# Substitutions in a minibinder against colicin

The target is a colicin from Pseudomonadota, possibly a single domain of it.

Target sequence: MKIPDWLLLALWRSMIGEVYSDIRAVAVSLSEERQLTIRYYLDREPTDFDWESLEVVATNLSAQIGTDKIAHVELECEFSDLPVGKLDFMDGVVYSRREYDMPQ

Starting binder sequence: NAYDPEEDPDVEHFVIQSGDYYLHMDMGRYGVLVYAVPVDEEVEGPEEVPEPARESVVFPEGASREERRRIAEAVIERMFAMVRAEEERRRRQ

Here is the predicted structure of the unmutated complex.
């Protein structure tokens, strides 16, 4: 389902200051039943820290949004070594890490 | 606008797909840069994106975290509006 602009803004607000270098990307999906899924793609296997970080993002988001807009938030963390262009971004990507740094 | 995110030590890169565009935000200590790229185009960096599809703001000296967030949100909202106007223009053509 297409992510509405008000939710995109709320997601960005929720993540400012919370992302860190091990996160490769954050993808989201929104079902017609108003279930939001937030997925971290990490460059290493998830630990309790990563799950706790994602819980903070979810808490920041719920502080901004009434329960009538989002019925449930599902959180996912997974390791992936796929090229970033092959990652499944579901309904949208809301954060990506720079994967390459080239001197100029 | 003189903000250069490559010279900022604390930059977070955000990207959102909105319609036919990817909207990017580089949110740093000293400023914010937002730019929009069609989903079917590849760019090497924000310097390849012409105004008005690219906007940056240098934060005022001493700006609080909350003031910086509000400035970034304003830039993003202007970019969403610009993207919507461009999509509408393309439909009429």
């Amino acid at each position: 389902m297409k992510i509405p602009d008000w939710l995109l803004l709320a997601l960005w607000r929720s993540m400012i200051g919370e992302v860190y270098s091990d996160i490769r990307a954050v993808a989201v999906s929104l079902s017609e039943e108003r279930q939001l899924t937030i997925r971290y793609y990490l460059d290493r296997e998830p630990t309790d820290f990563d799950w706790e970080s994602l819980e903070v993002v979810a808490t920041n988001l719920s502080a901004q949004i009434g329960t009538d807009k989002i019925a449930h938030v599902e959180l996912e963390c997974e390791f992936s070594d796929l090229p970033v262009g092959k990652l499944d971004f579901m309904d949208g990507v809301v954060y990506s890490r720079r994967e390459y740094d080239m001197p100029q | 606008n003189a903000y250069d995110p490559e010279e900022d030590p604390d930059v977070e890169h955000f990207v959102i797909q909105s319609g036919d565009y990817y909207l990017h935000m580089d949110m740093g200590r000293y400023g914010v840069l937002v730019y929009a790229v069609p989903v079917d185009e590849e760019v090497e960096g924000p310097e390849e994106v012409p105004e008005p599809a690219r906007e940056s703001v240098v934060f005022p000296e001493g700006a609080s975290r909350e003031e910086r967030r509000r400035i970034a949100e304003a830039v993003i909202e202007r970019m969403f509006a610009m993207v919507r106007a461009e999509e509408e223009r393309r439909r009429r053509q």

All structures and binding outcomes described here are computed predictions rather than measurements.

## Step 1: E73D and R84L

Together, the binder substitutions E73D and R84L are predicted to impair binding. In the starting design, helix residues Glu73 and Arg84 form salt bridges with the target's Arg13 and Asp5, respectively. Aspartate shortens the first side chain and leucine removes the charge of the second, so either could be responsible. The variant cannot be placed reliably on the target, and the starting design remains the parent sequence, on which the next step builds.

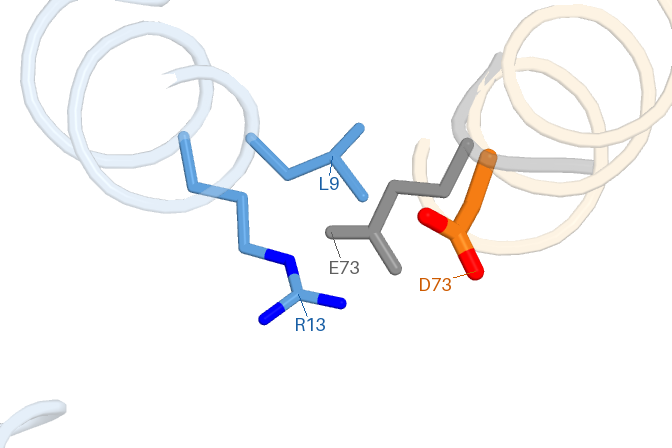
E73D laid onto the earlier design's pose, with the old side chain in gray, the new one in orange and target Leu9 and Arg13 in blue. The close-ups each come from a single predicted structure, whose polar contacts are dashed; some don't hold up in repeat predictions, and the text doesn't count them.

## Step 2: F14V

F14V leaves predicted binding about the same. Phe14, on the binder's first strand, touches target Trp12, Met15, Ile16 and Tyr95, whereas valine reaches only Tyr95. New contacts from binder Gln17 and Tyr22 around target Val93 may compensate. The parent sequence keeps Phe14.

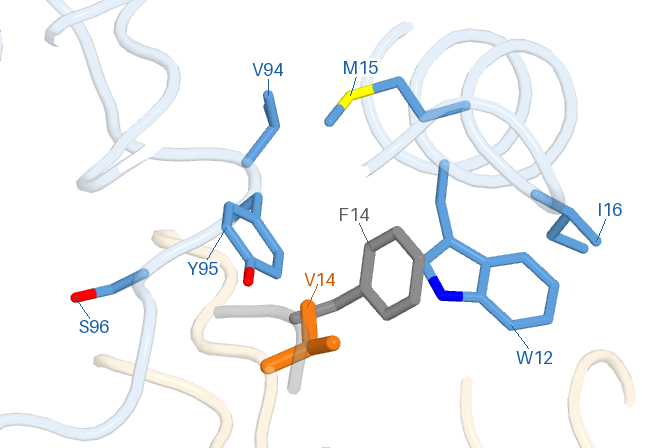
F14V with target Trp12, Met15, Ile16, Val94, Tyr95 and Ser96.

## Step 3: F80G

With F80G, the modelled interaction gets much weaker. Phe80 extends from the binder's helix to lie against target Asp5, Leu8 and Leu9, and the variant has no dependable binding position. Glycine removes the whole ring and may also loosen the helix. It is not kept.

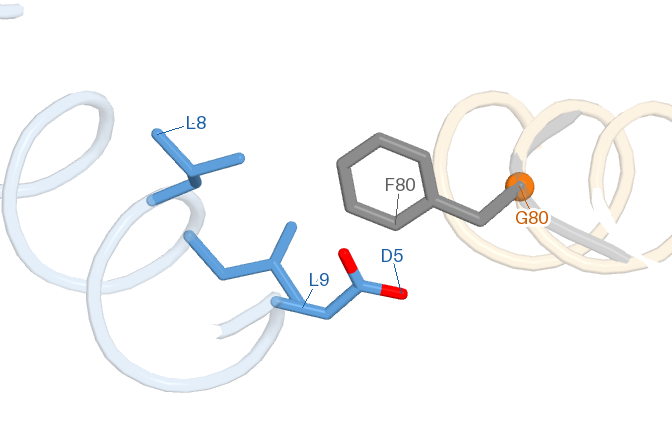
F80G laid onto the earlier design's pose, beside target Asp5, Leu8 and Leu9.

## Step 4: R69M

R69M is expected to enhance affinity greatly. Arg69, in the binder's helix, hydrogen-bonds to the backbone of target Arg13 and Ile16 and touches the latter. Methionine gives up those bonds but rests against both residues and target Trp12. A flexible, uncharged chain probably suits this largely hydrophobic patch better. Binder Gln17 and Tyr22 also gain contact with target Val93. This variant becomes the parent sequence.

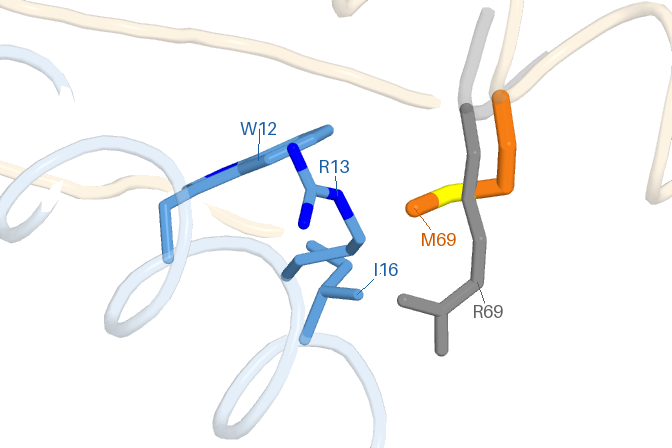
R69M with target Trp12, Arg13 and Ile16.

## Step 5: I16L

Predicted binding is essentially unchanged by I16L. On the binder's first strand, leucine retains isoleucine's contacts with target Trp12 and Val94 but loses Leu8. Neighbouring binder Gln17 engages target Val93 more closely, perhaps balancing the loss. The parent sequence retains isoleucine.

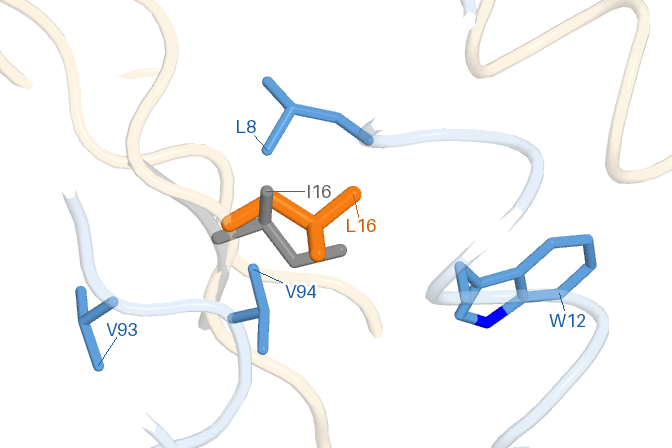
Binder I16L with target Leu8, Trp12, Val93 and Val94.

## Step 6: E77F

The E77F variant is predicted to bind worse. Glu77 in the binder's helix leans on target Leu9, while phenylalanine finds no lasting contact. A hydrophobic neighbour evidently does not guarantee a fit for a rigid ring, and Glu77 stays.

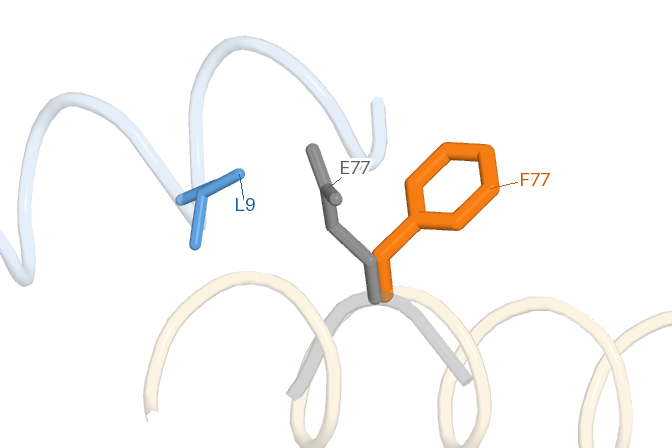
E77F near target Leu9.

## Step 7: H24N

H24N makes no appreciable difference to expected affinity. Neither histidine nor asparagine at this position on the binder's second strand touches the target consistently, which fits the neutral result. The substitution is not carried forward.

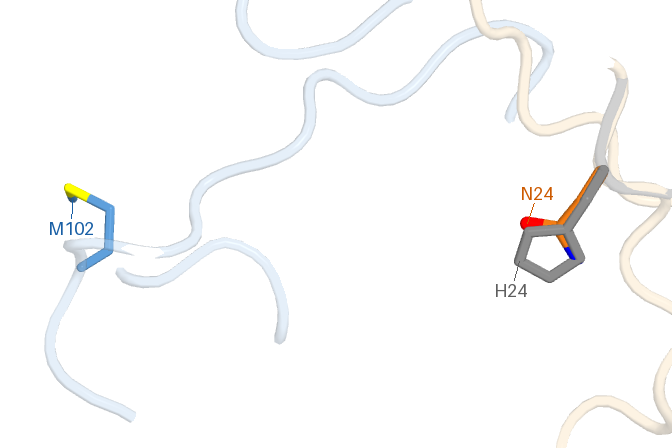
H24N with target Met102.

## Step 8: M69W and E87W

Combining M69W and E87W in the binder's helix is predicted to impair binding severely. Trp69 keeps methionine's contacts with target Arg13 and Ile16 but loses Trp12, as do binder Met27 and Ala72. Trp87 loses glutamate's marginal contact with target Lys2. The bulky ring at 69 may disturb the fit around target Trp12, although the two effects cannot be separated. Both substitutions are dropped.

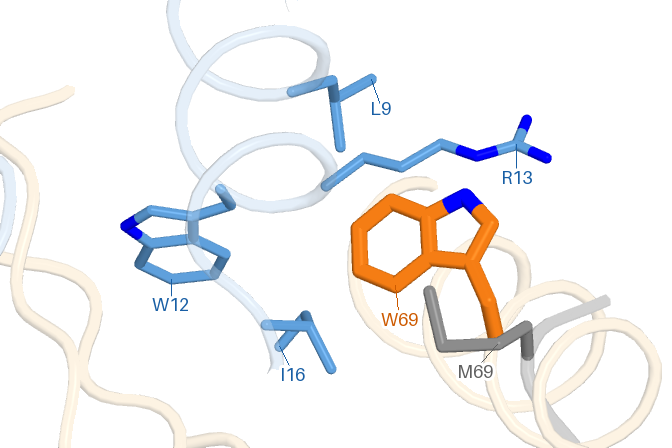
M69W with target Leu9, Trp12, Arg13 and Ile16.

## Step 9: F14L

F14L is expected to reduce affinity sharply. Leucine on the binder's first strand still meets target Trp12, Ile16 and Tyr95, but misses Met15 and Val19, which phenylalanine reaches in this parent sequence. Lost contact alone is an incomplete explanation, since the smaller valine is tolerated in step 2. That variant carries Arg69, so the background may matter. Phe14 stays.

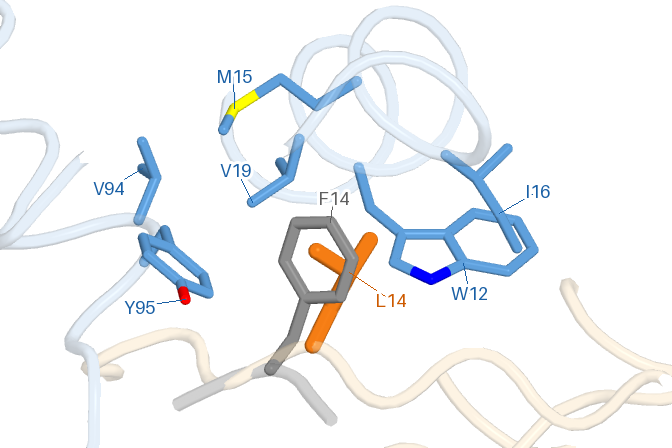
F14L with target Trp12, Met15, Ile16, Val19, Val94 and Tyr95.

## Step 10: F80D

The modelled interaction gets far weaker with F80D, and no reliable arrangement of the complex emerges. Aspartate would replace the ring beside target Leu8 and Leu9 with a negative charge close to target Asp5, plausibly adding repulsion to lost packing. The parent sequence is unchanged.

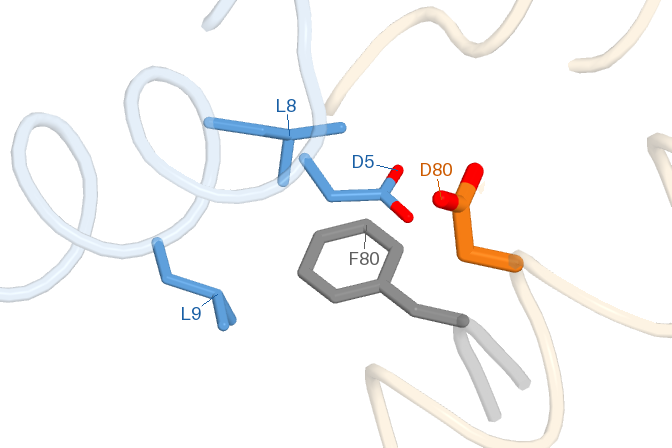
F80D with target Asp5, Leu8 and Leu9.

## Step 11: E12Q and F80I

A variant carrying E12Q and F80I is predicted to bind much worse. On the binder's first strand, Glu12 touches target Ile16 and hydrogen-bonds to the Gly17 backbone, whereas glutamine only grazes Gly17 and Val19. In the helix, Ile80 keeps target Asp5 and Leu9 but loses Leu8. Binder Ile16 also parts from target Val94, and binder Ser18 from Asp5. Either substitution could contribute, and neither is kept.

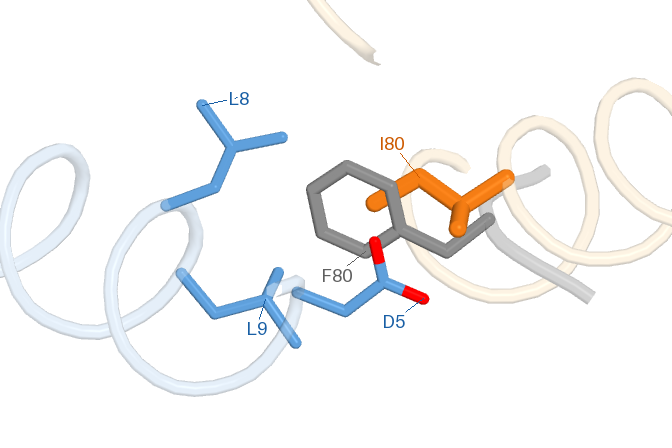
F80I with target Asp5, Leu8 and Leu9.

## Step 12: H13D and S18K

H13D and S18K, both on the binder's first strand, are together expected to reduce affinity. His13 and Ser18 hydrogen-bond to target Arg98 and Asp5, respectively, and their replacements form salt bridges with the same partners. These may not repay the cost of stripping water from the new charges, or the lost packing of histidine against Arg98. The pair is set aside.

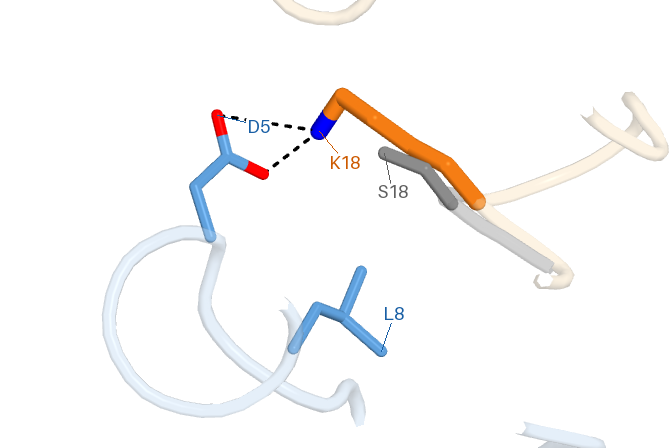
S18K with target Asp5 and Leu8.

## Step 13: F80L

F80L is predicted to impair binding greatly. Like isoleucine at this helix position, leucine touches target Asp5 and Leu9 but not Leu8, and binder Ile16 and Ser18 again lose target Val94 and Asp5. Because this substitution comes alone, it suggests that hydrophobicity is insufficient without the ring's reach and shape. Phe80 remains.

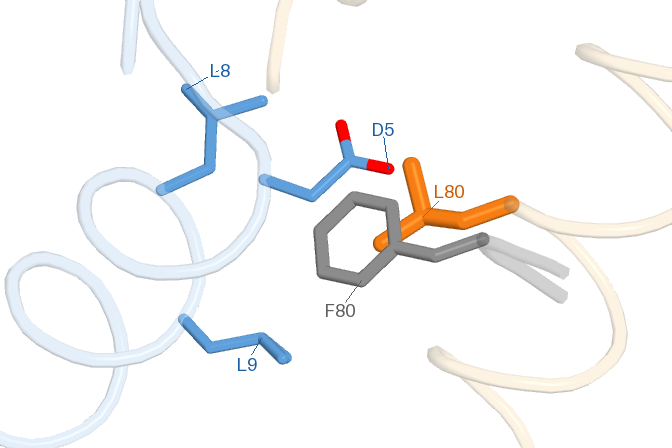
F80L with target Asp5, Leu8 and Leu9.

## Step 14: Q17I

With Q17I, the binder is predicted to bind far worse. Isoleucine preserves this first-strand position's backbone hydrogen bond with target Val93 and adds packing against Phe89, Gly92 and Val93. However, binder Ile16 loses target Trp12, and binder Tyr22 loses Val93. The local gain may come at the expense of the wider fit, and Gln17 is retained.

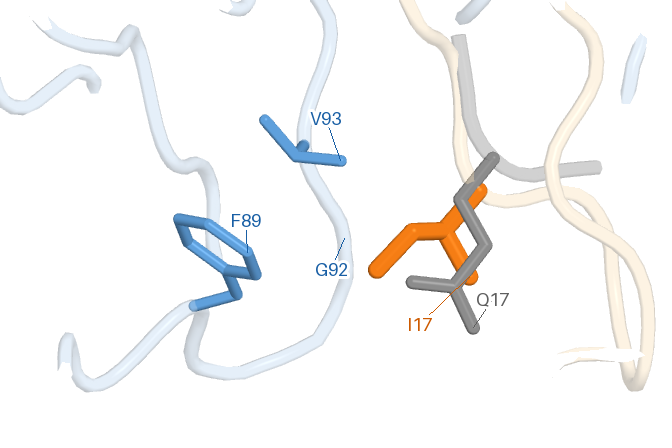
Q17I with target Phe89, Gly92 and Val93.

## Step 15: D26I and I76T

Pairing D26I with I76T makes the modelled interaction much weaker. On the binder's second strand, Ile26 forfeits aspartate's salt bridge to target Arg98. In the helix, Ile76 spans target Leu9 and Trp12, while the smaller, more polar threonine reaches only Leu9. Both losses are plausible causes, and the parent sequence stands.

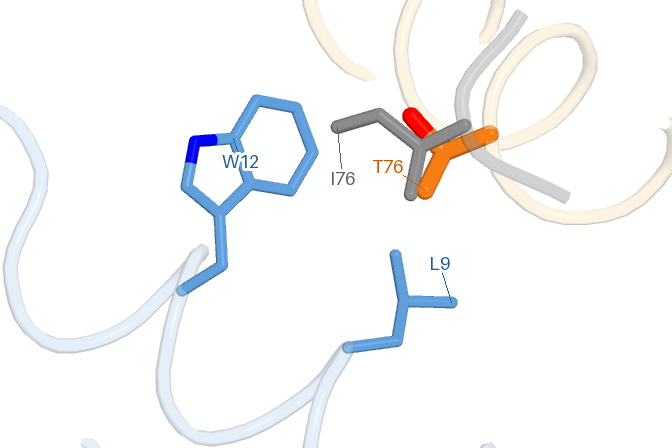
I76T with target Leu9 and Trp12.

## Step 16: I76E

I76E is expected to reduce affinity greatly. Glutamate touches target Leu9 and Trp12 just as isoleucine does, so the contacts alone do not explain the result. Burying a charge against these hydrophobic side chains is a likely cost. The binder keeps Ile76.

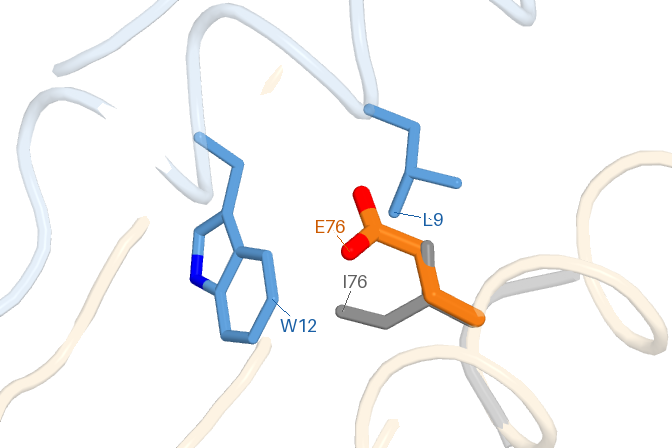
I76E with target Leu9 and Trp12.

## Step 17: H13E and F80R

The combination of H13E and F80R is predicted to bind much worse, and its position on the target is uncertain. It removes both the histidine that engages target Arg98 and the ring beside Asp5, Leu8 and Leu9. The new charges look complementary to Arg98 and Asp5, but apparently cannot replace those interactions. Neither substitution is isolated here, and neither is kept.

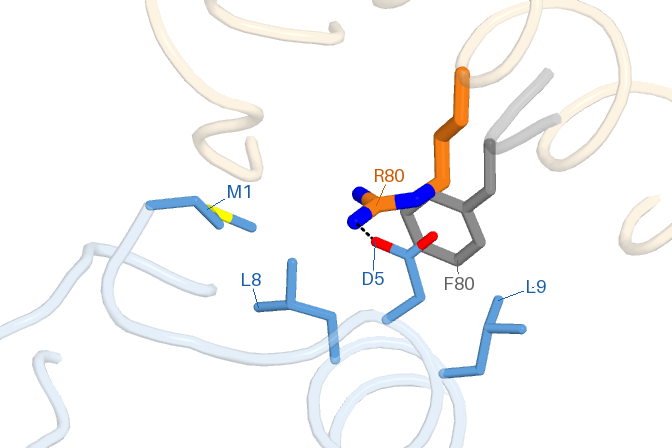
F80R with target Met1, Asp5, Leu8 and Leu9.

## Step 18: R84M and E87T

R84M with E87T is predicted to impair binding severely. Late in the binder's helix, Arg84 pairs with target Asp5 while lying near the like-charged Lys2, which binder Glu87 just brushes. The variant yields no trustworthy complex. Losing the salt bridge may outweigh any relief of repulsion, consistent with step 1, though neither step changes Arg84 alone. Both original residues stay.

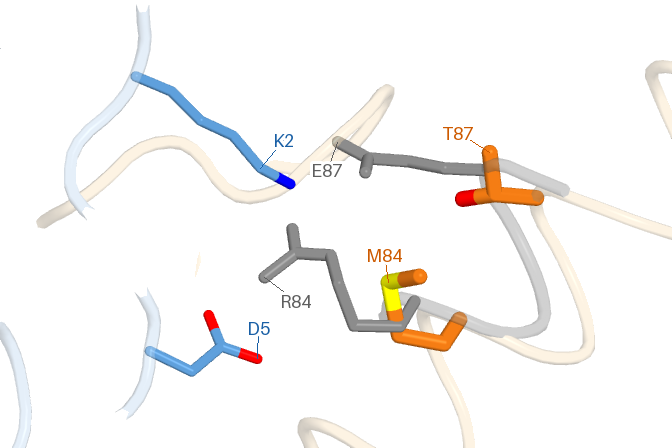
R84M and E87T with target Lys2 and Asp5.

## Step 19: M25V and M27F

M25V and M27F together are predicted to improve binding. Both methionines, on the binder's second strand, touch target Trp12. Their replacements preserve this, and Phe27 also reaches target Ile16. A compact side chain beside an aromatic one may fill the hydrophobic patch better, but the credit belongs to the pair. Both are carried forward.

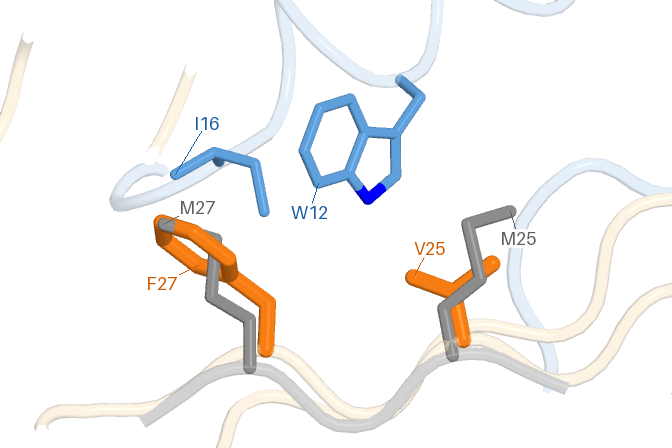
M25V and M27F with target Trp12 and Ile16.

## The resulting design

The best design in the series carries M25V, M27F and R69M, and is predicted to bind far better than the starting design.

Final binder sequence: NAYDPEEDPDVEHFVIQSGDYYLHVDFGRYGVLVYAVPVDEEVEGPEEVPEPARESVVFPEGASREERMRIAEAVIERMFAMVRAEEERRRRQ

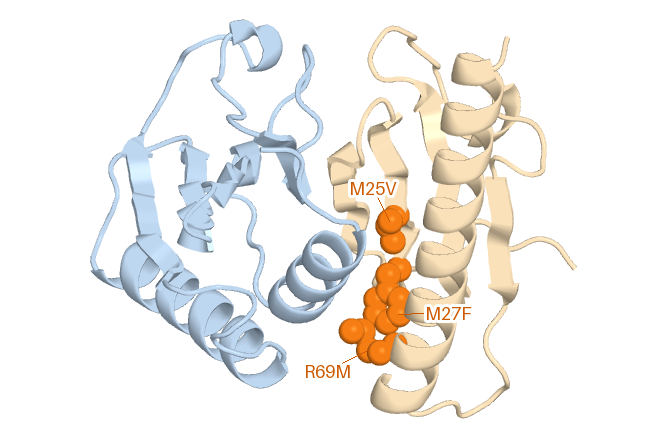
The whole final complex, with the target in pale blue, the binder in pale orange and side chains that differ from the start as orange spheres.

## What this target wants from a binder

The predictions favor hydrophobic cover over target Leu8, Leu9, Trp12 and Ile16. From the binder's helix, this means flexible methionine at 69, nonpolar isoleucine at 76 and phenylalanine at 80. From its strands, it means the Val25 and Phe27 pair, isoleucine or leucine at 16, and phenylalanine at 14, although valine is tolerated there in the starting background.

Around this core, the favored design joins binder Val15 and Gln17 to target Tyr95 and Val93 through backbone hydrogen bonds. Binder Glu12 and Ser18 hydrogen-bond to target Gly17 and Asp5, while binder Glu73, Arg84 and Glu87 form salt bridges with target Arg13, Asp5 and Lys2. These hydrogen-bonding and charged side chains are changed only in paired substitutions, so their individual worth is uncertain.

The predictions disfavor charge at 76, smaller or charged replacements for Phe80, leucine at 14, isoleucine at 17 and phenylalanine at 77. Added hydrophobic bulk appears useful only where it extends the packing and leaves neighbouring contacts intact.